User: The target is a bacterial DUF3303 domain-containing protein: MALYVAFFRFKPGTNVLQGLEAFERRKTFRHPRQARVLAELWVNAPEGLPQVVLAWEADDEGPGDYYEAAWGDLFDITIAPATLPVSELPADLPESLRQQLK

The starting nanobody is: QVQLQESGGGLVQAGGSLRLSCTTSGRTSDIKAISWFRQAPGEEREFVGAITWRIDATYYADSVKGRFTISRDNAKNTFYLQMNSLKTEDTAVYYCAAGVKVSSLLRIRLSYWGQGTQVTVSS

Computed backbone of the complex, before any changes:
């Protein structure tokens, strides 16, 4: 299991109707079962920040393929592997993440 | 390069069925996903569904789930969108798009698009 983070930025030239389409598409969108979503944040942010921040745990990079397949027409998506701090682990941290931190 | 061509569009009565094809050519080994989108006049493009390889899964927007099915013909580099129980709201130009692996991040990018095929559902 590995931890991933994705940053979704609207493509340049996105108009207000395309922004509304993202919201409507989200209502019917389902995360793949292979992704254990840890956080999904729709950011009300000034320029330079992503509009959606998504973090998940998965066995491989496969869920990222689906995120691009479903959203890559509206967003430029950047995906990176991630880790948690190693100094002390929360008691409810998933076991796979605990293993990565040791 | 990858080329995509949609076909199979046309006029169909509500309640009917239609099968669209997305035929791929060129460097098809680079393709890791096929997405279907649609766009009606005066509306923004809508995600319909996708098939991915690395997870080996299909995905559908709620508006078409249970009515539309995506499949692949491994022998022909062809992907299908089977559309059943069609409604007038399904009237749109349908596009397929290919997600291909990009070397810099080992991720895929929707880099190649077909020109679209018209589906018209009459009441």
């Amino acid at each position: 299991m590995a931890l991933y983070v994705a940053f979704f930025r609207f493509k340049p030239g996105t108009n207000v109707l395309q922004g509304l389409e993202a919201f409507e598409r989200r209502k019917t969108f389902r995360h793949p079962r292979q992704a254990r979503v840890l956080a999904e944040l729709w950011v009300n942010a000034p320029e330079g920040l992503p509009q959606v921040v998504l973090a998940w745990e998965a066995d491989d990079e496969g869920p990222g393929d689906y995120y691009e397949a479903a959203w890559g027409d509206l967003f430029d998506i950047t995906i990176a592997p991630a880790t948690l701090p190693v100094s002390e682990l929360p008691a409810d941290l998933p076991e796979s993440l605990r293993q990565q931190l040791k | 390069q990858v080329q995509l061509q949609e076909s199979g569009g046309g006029l169909v009565q509500a309640g009917g069925s239609l099968r669209l094809s997305c035929t791929t050519s060129g460097r098809t080994s680079d393709i890791k996903a096929i997405s279907w989108f649609r766009q009606a006049p005066g509306e923004e493009r809508e995600f319909v569904g996708a098939i991915t390889w690395r997870i080996d899964a299909t995905y559908y927007a709620d508006s078409v789930k249970g009515r539309f099915t995506i499949s692949r013909d491994n022998a022909k580099n062809t992907f299908y969108l089977q559309m059943n129980s069609l409604k007038t709201e399904d009237t749109a130009v349908y596009y397929c798009a290919a997600g291909v692996k990009v070397s810099s991040l080992l991720r895929i990018r929707l880099s190649y698009w077909g020109q679209g095929t018209q589906v018209t559902v009459s009441s």

Where do they meet?

Reply: Mostly on the target's helices. The binder's CDR loops gather around target Asp65, Tyr66, Glu68 and Ala69, while its framework reaches target Leu17, Glu21, Arg25 and Asp73. Numbering is sequential along each chain, with no antibody scheme. All structures and effects on binding here are computed, not measured.

User: What does Leu110→Tyr in the binder do to binding?

Reply: Leu110, in CDR3, rests against target Glu68, Ala69 and Gly72, and its backbone hydrogen-bonds to Glu68. The substitution is predicted to weaken binding greatly. No reliable pose emerges, perhaps because the ring is too bulky to lie against the helix.

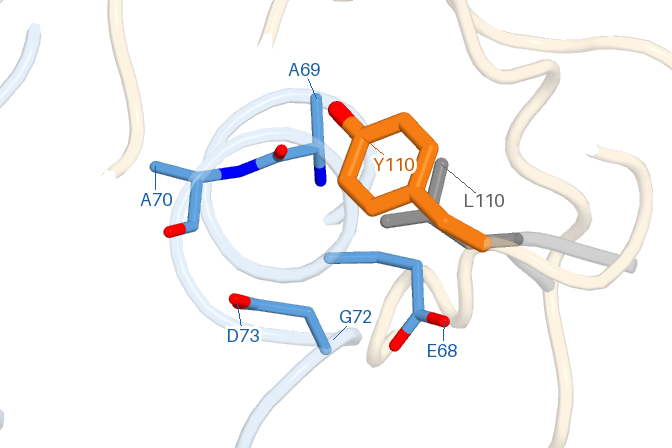
Leu110→Tyr overlaid on the earlier pose near target Glu68, Ala69 and Gly72, with the old side chain gray, the new orange and target residues blue. Here and below, any dashes link polar atoms that lie close in one sampled model; the text counts only contacts that most of the models share.

User: What does Ala33→Trp do to affinity for the target?

Reply: Ala33, in CDR1, just grazes target Ala69. Predicted affinity drops sharply. The mutant cannot be placed with confidence, which suggests there is too little room for tryptophan.

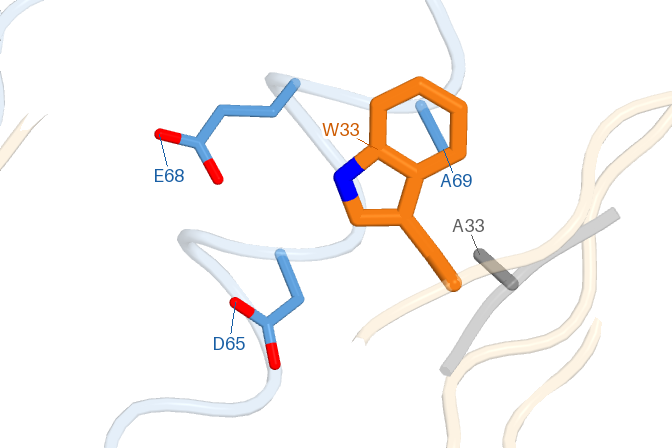
Ala33→Trp with target Asp65, Glu68 and Ala69.

User: What happens to binding if we go with Arg109→Asn?

Reply: Arg109, in CDR3, forms a salt bridge with target Glu68. Modelled binding gets much weaker, with no dependable pose. Short, neutral asparagine probably cannot replace that charge pairing.

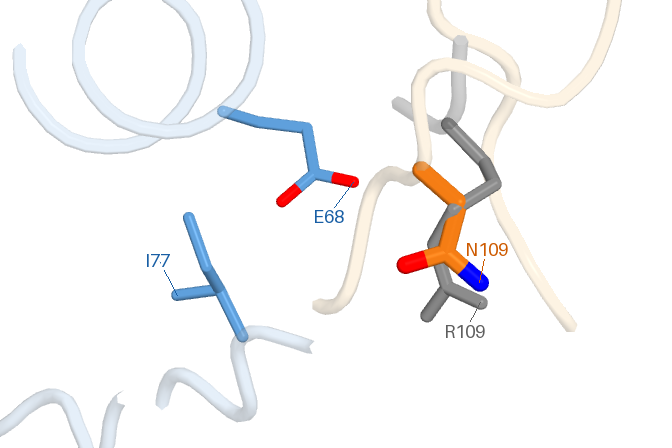
Arg109→Asn with target Glu68 and Ile77.

User: What does Ile55→Gln do to binding?

Reply: Ile55, in CDR2, lies against target Gln34, Gly62 and Pro63. The substitution is expected to weaken binding severely. The pose is uncertain, but flexible, polar glutamine may cover this patch less well than a compact hydrophobic group.

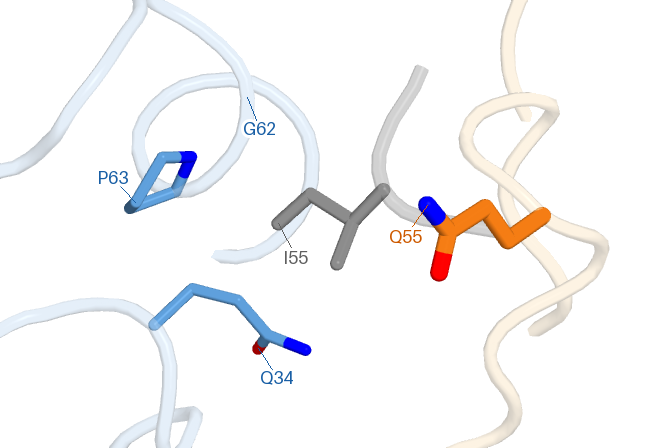
Ile55→Gln overlaid on the earlier pose, with target Gln34, Gly62 and Pro63.

User: What does Leu110→Val do to affinity?

Reply: Valine replaces the leucine that spans target Glu68, Ala69 and Gly72, and computed affinity falls steeply. No convincing pose appears. Valine is hydrophobic too, so its shorter, differently branched shape is the likely problem.

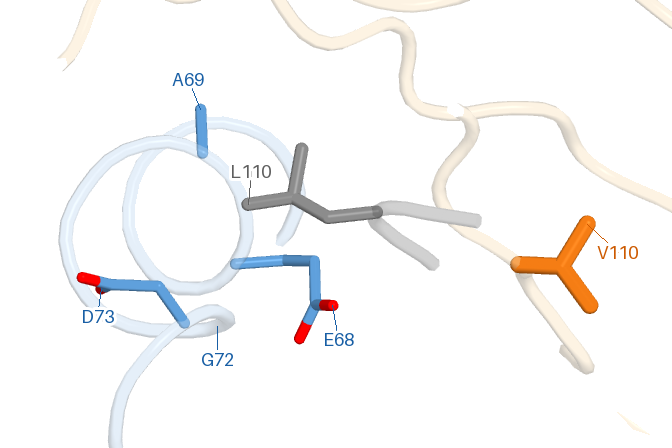
Leu110→Val overlaid on the earlier pose, with target Glu68, Ala69 and Gly72.

User: What happens if we go with Ile108→Lys?

Reply: Ile108, in CDR3, sits against target Asp65 and Glu68. Predicted binding gets far weaker, and the placement is unreliable. Although those neighbours are acidic, the position seems to need nonpolar packing more than a positive charge.

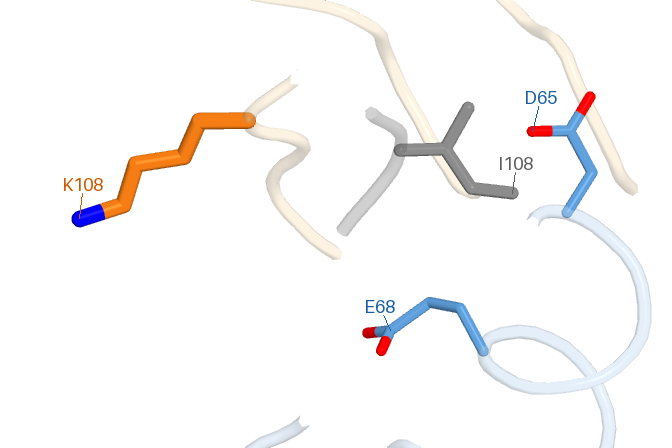
Ile108→Lys overlaid on the earlier pose, with target Asp65 and Glu68.

User: What does Leu110→Ile do to binding?

Reply: This puts an isomer where leucine meets target Glu68, Ala69 and Gly72. It greatly weakens modelled binding and leaves no trustworthy pose. Size is unchanged, so branching next to the backbone may be what fits poorly.

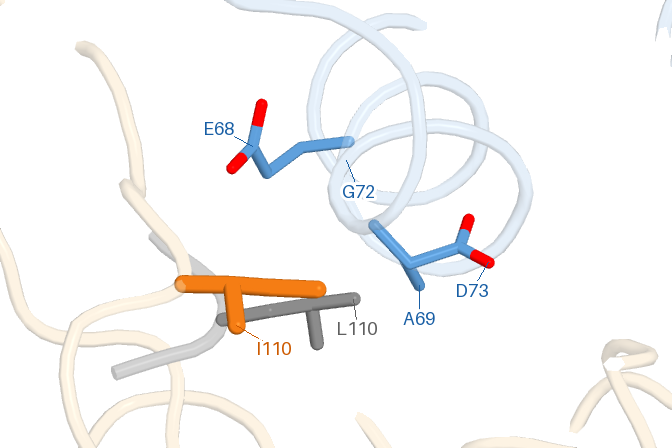
Leu110→Ile with target Glu68, Ala69 and Gly72.

User: How does Leu110→Lys affect affinity?

Reply: Leucine here touches the target's acidic Glu68 and small Ala69 and Gly72. Lysine sharply reduces predicted affinity. With no settled pose, one guess is that partly burying its charge costs more than Glu68 can repay.

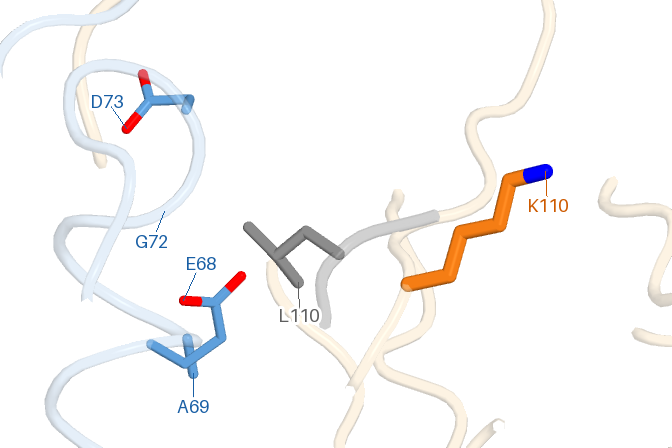
Leu110→Lys overlaid on the earlier pose, with target Glu68, Ala69 and Gly72.

User: What happens to binding with Arg54→Tyr?

Reply: Arg54, in CDR2, makes a salt bridge to target Asp65. Computed binding gets much weaker. The mutant has no clear placement, plausibly because neutral tyrosine gives up the attraction to this acidic patch.

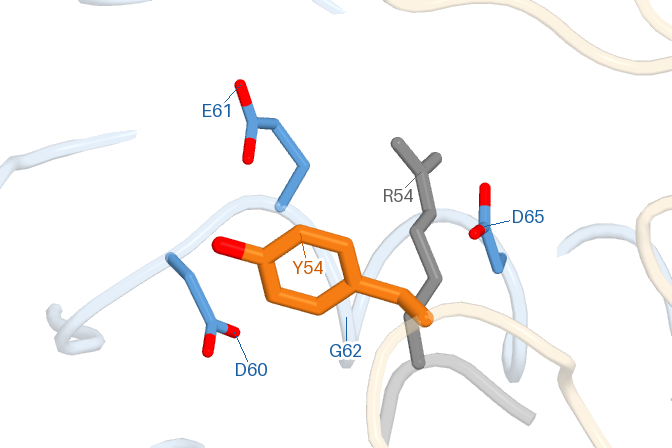
Arg54→Tyr with target Glu61, Gly62 and Asp65.

User: What does Lys32→Arg do to binding?

Reply: Lys32, in CDR1, has no consistent contact with the target. The substitution strengthens predicted binding, and this mutant replaces the start as the running best. Arg32 brushes target Asp65, and the backbone of binder Arg45 gains a hydrogen bond to target Glu21. Arginine's reach may help, though such light contact hardly explains the gain.

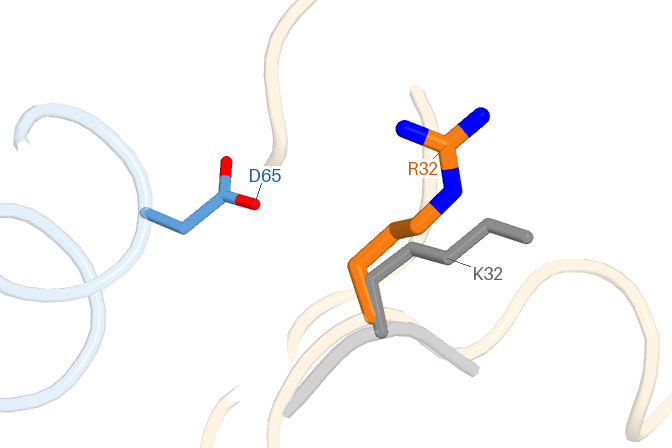
Lys32→Arg with target Asp65.

User: With Arg32 kept, what does Leu110→Lys do to affinity?

Reply: Leu110 still lies across target Glu68, Ala69 and Gly72. Expected affinity falls far below that of the running best. The pose is again unresolved, so Arg32 apparently cannot offset losing the leucine.

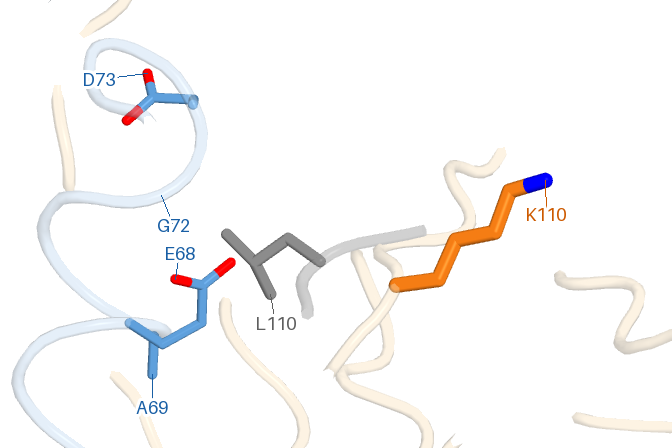
Leu110→Lys overlaid on the earlier pose, with target Glu68, Ala69 and Gly72.

User: What happens to binding if we go with Arg107→Ser?

Reply: In the running best, Arg107 of CDR3 leans on target Thr78. Modelled binding improves, so Ser107 is carried forward with Arg32. Serine sits against target Gly64, and binder Leu106 gains contact with target Ile79 and Ala80. A smaller residue may let the loop settle against that strand.

There are apparent costs: binder Arg45 loses its hydrogen bond to target Glu21, binder Phe47 leaves target Tyr66, and binder Lys65 nears the like-charged target Arg30.

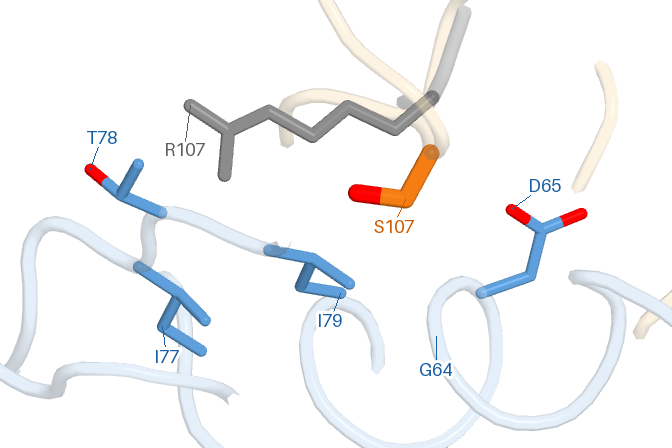
Arg107→Ser with target Gly64, Thr78 and Ile79.

User: What does Leu110→Val do to binding on this background?

Reply: The leucine again covers target Glu68, Ala69 and Gly72. Valine is predicted to weaken binding greatly, with no credible pose. Its shape presumably still fails to fill the space.

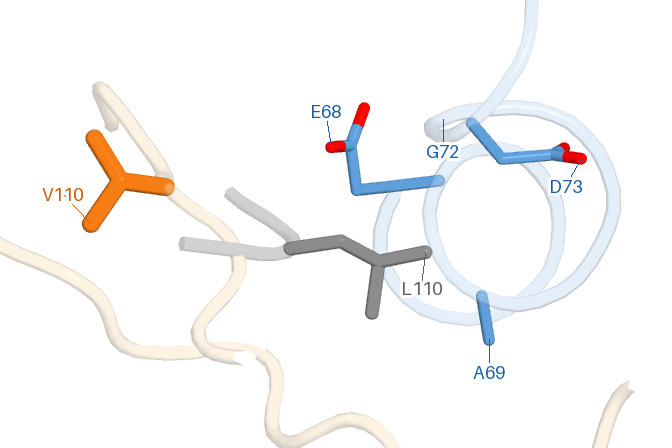
Leu110→Val overlaid on the earlier pose, with target Glu68, Ala69 and Gly72.

User: What does Arg109→Tyr do to affinity?

Reply: Arg109 now pairs with target Glu68 and hydrogen-bonds to the backbone of target Ile77. Tyrosine reduces computed affinity by a wide margin. It touches Glu68 and hydrogen-bonds to target Asp65, while binder Arg32 gains salt bridges to target Glu61 and Asp65. However, framework contacts with target Leu17 and Arg25 disappear. As with asparagine, losing the charge pairing with Glu68 is a likely cause.

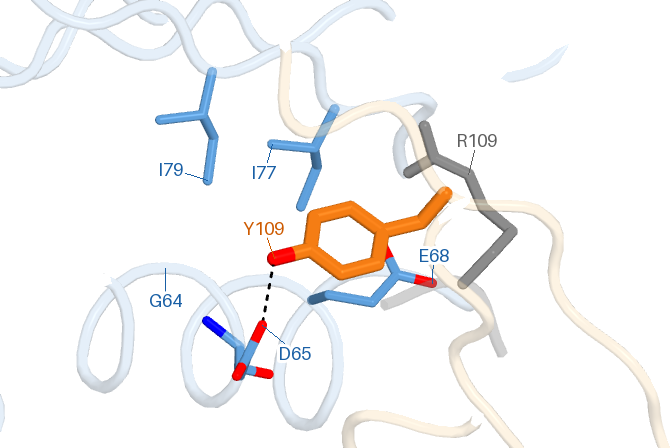
Arg109→Tyr with target Asp65, Glu68 and Ile77.

User: What happens if we go with Leu110→Arg?

Reply: Leu110 has its backbone bond to target Glu68 and its packing along Glu68, Ala69 and Gly72. Predicted binding gets far weaker. Arginine only skims Glu68, and the framework loses contacts with target Leu17 and Arg25. New contacts, including a salt bridge from binder Lys101 to target Glu61, seem unable to make up for leucine's fit.

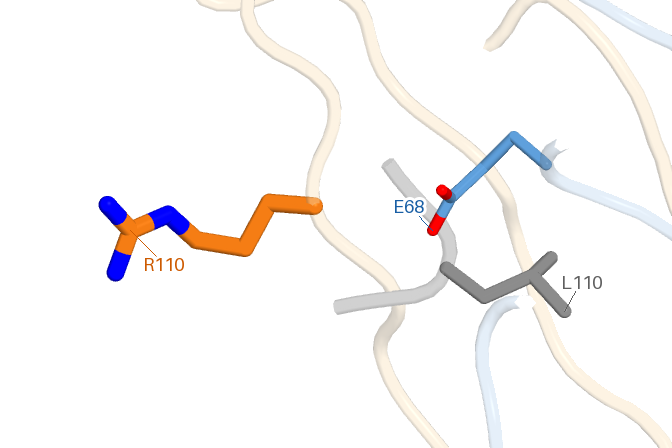
Leu110→Arg with target Glu68, the old binder overlaid on the new pose.

User: What does Thr52→Ile do to binding?

Reply: Thr52, in CDR2, touches target Asp65 in the running best. The substitution strengthens modelled binding and joins Arg32 and Ser107. Ile52 reaches target Asp65, Tyr66 and Ala69, so a larger nonpolar group probably covers this helix face better.

Binder Arg45 gains a hydrogen bond to the backbone of target Asp73. Binder Ile55 gains a backbone hydrogen bond to target Gln34 but leaves target Pro63, and binder Arg54 gives up its salt bridge to target Asp65 while meeting target Gly62.

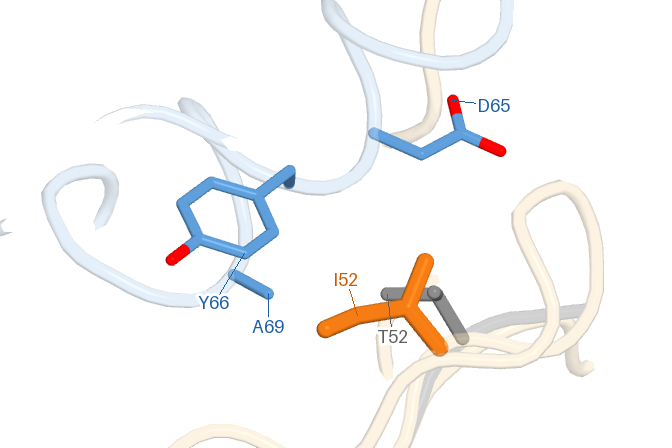
Thr52→Ile with target Asp65, Tyr66 and Ala69.

User: What does Tyr59→Leu do to affinity?

Reply: Tyr59, in CDR2, contacts target Phe29 and Tyr66 and hydrogen-bonds to the backbone of target Arg30. Predicted affinity is roughly unchanged, and the running best keeps tyrosine. Leu59 retains only the contact with target Tyr66, which binder Ala57 now touches too, possibly offsetting the losses.

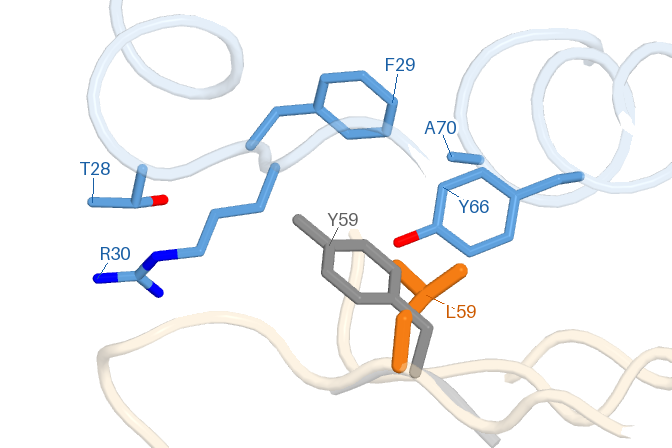
Tyr59→Leu with target Phe29, Arg30 and Tyr66.

User: What happens to binding if we go with Leu110→His?

Reply: Leu110 remains seated on target Glu68, Ala69 and Gly72. Computed binding gets much weaker. Histidine makes no lasting contact, and the pose shifts. Binder Arg32 gains salt bridges to target Glu61 and Asp65, but binder Ser35, Phe37 and Glu44 lose their respective links to target Ala69, Asp73 and Leu17. A flat, polar ring probably cannot reproduce leucine's fit.

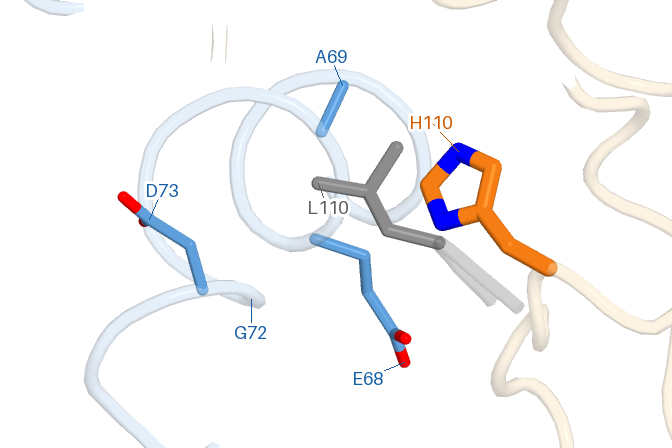
Leu110→His with target Glu68, Ala69, Gly72 and Asp73.

User: Which design is best overall?

Reply: The one combining Lys32→Arg, Arg107→Ser and Thr52→Ile, which has a confidently modelled interface and is predicted to bind far better than the start: QVQLQESGGGLVQAGGSLRLSCTTSGRTSDIRAISWFRQAPGEEREFVGAIIWRIDATYYADSVKGRFTISRDNAKNTFYLQMNSLKTEDTAVYYCAAGVKVSSLLSIRLSYWGQGTQVTVSS

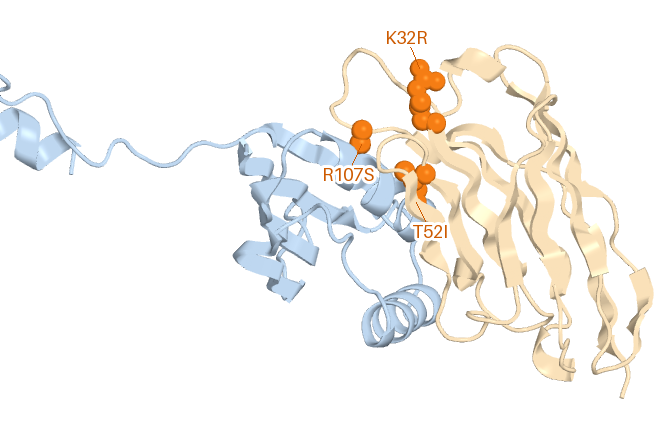
The whole final complex, with the target pale blue, the binder pale orange and the side chains that differ from the start as orange spheres.

User: What does this target want from a binder?

Reply: The predictions favor closely fitted nonpolar side chains along the target helix from Gly62 to Gly72, supplied by binder Ile52, Ile55, Ile108 and Leu110. Shape appears crucial at 110, where valine, isoleucine, tyrosine, histidine, lysine and arginine all fare far worse.

They favor positive charge at particular places: binder Arg109 against target Glu68, binder Arg54, which ends up paired with target Glu61, and arginine over lysine at binder position 32. An acidic neighbour alone does not justify replacing a packing residue with a charged one.

Small side chains are preferred at binder positions 33 and 107, while 59 accepts tyrosine or leucine. Binder Ser35 and framework residues Phe37, Glu44, Arg45, Phe47 and Trp113 also line the interface, though no mutant tests them. The predictions argue against tryptophan at 33, glutamine at 55, lysine at 108, removing the charge at 54 or 109, and replacing Leu110.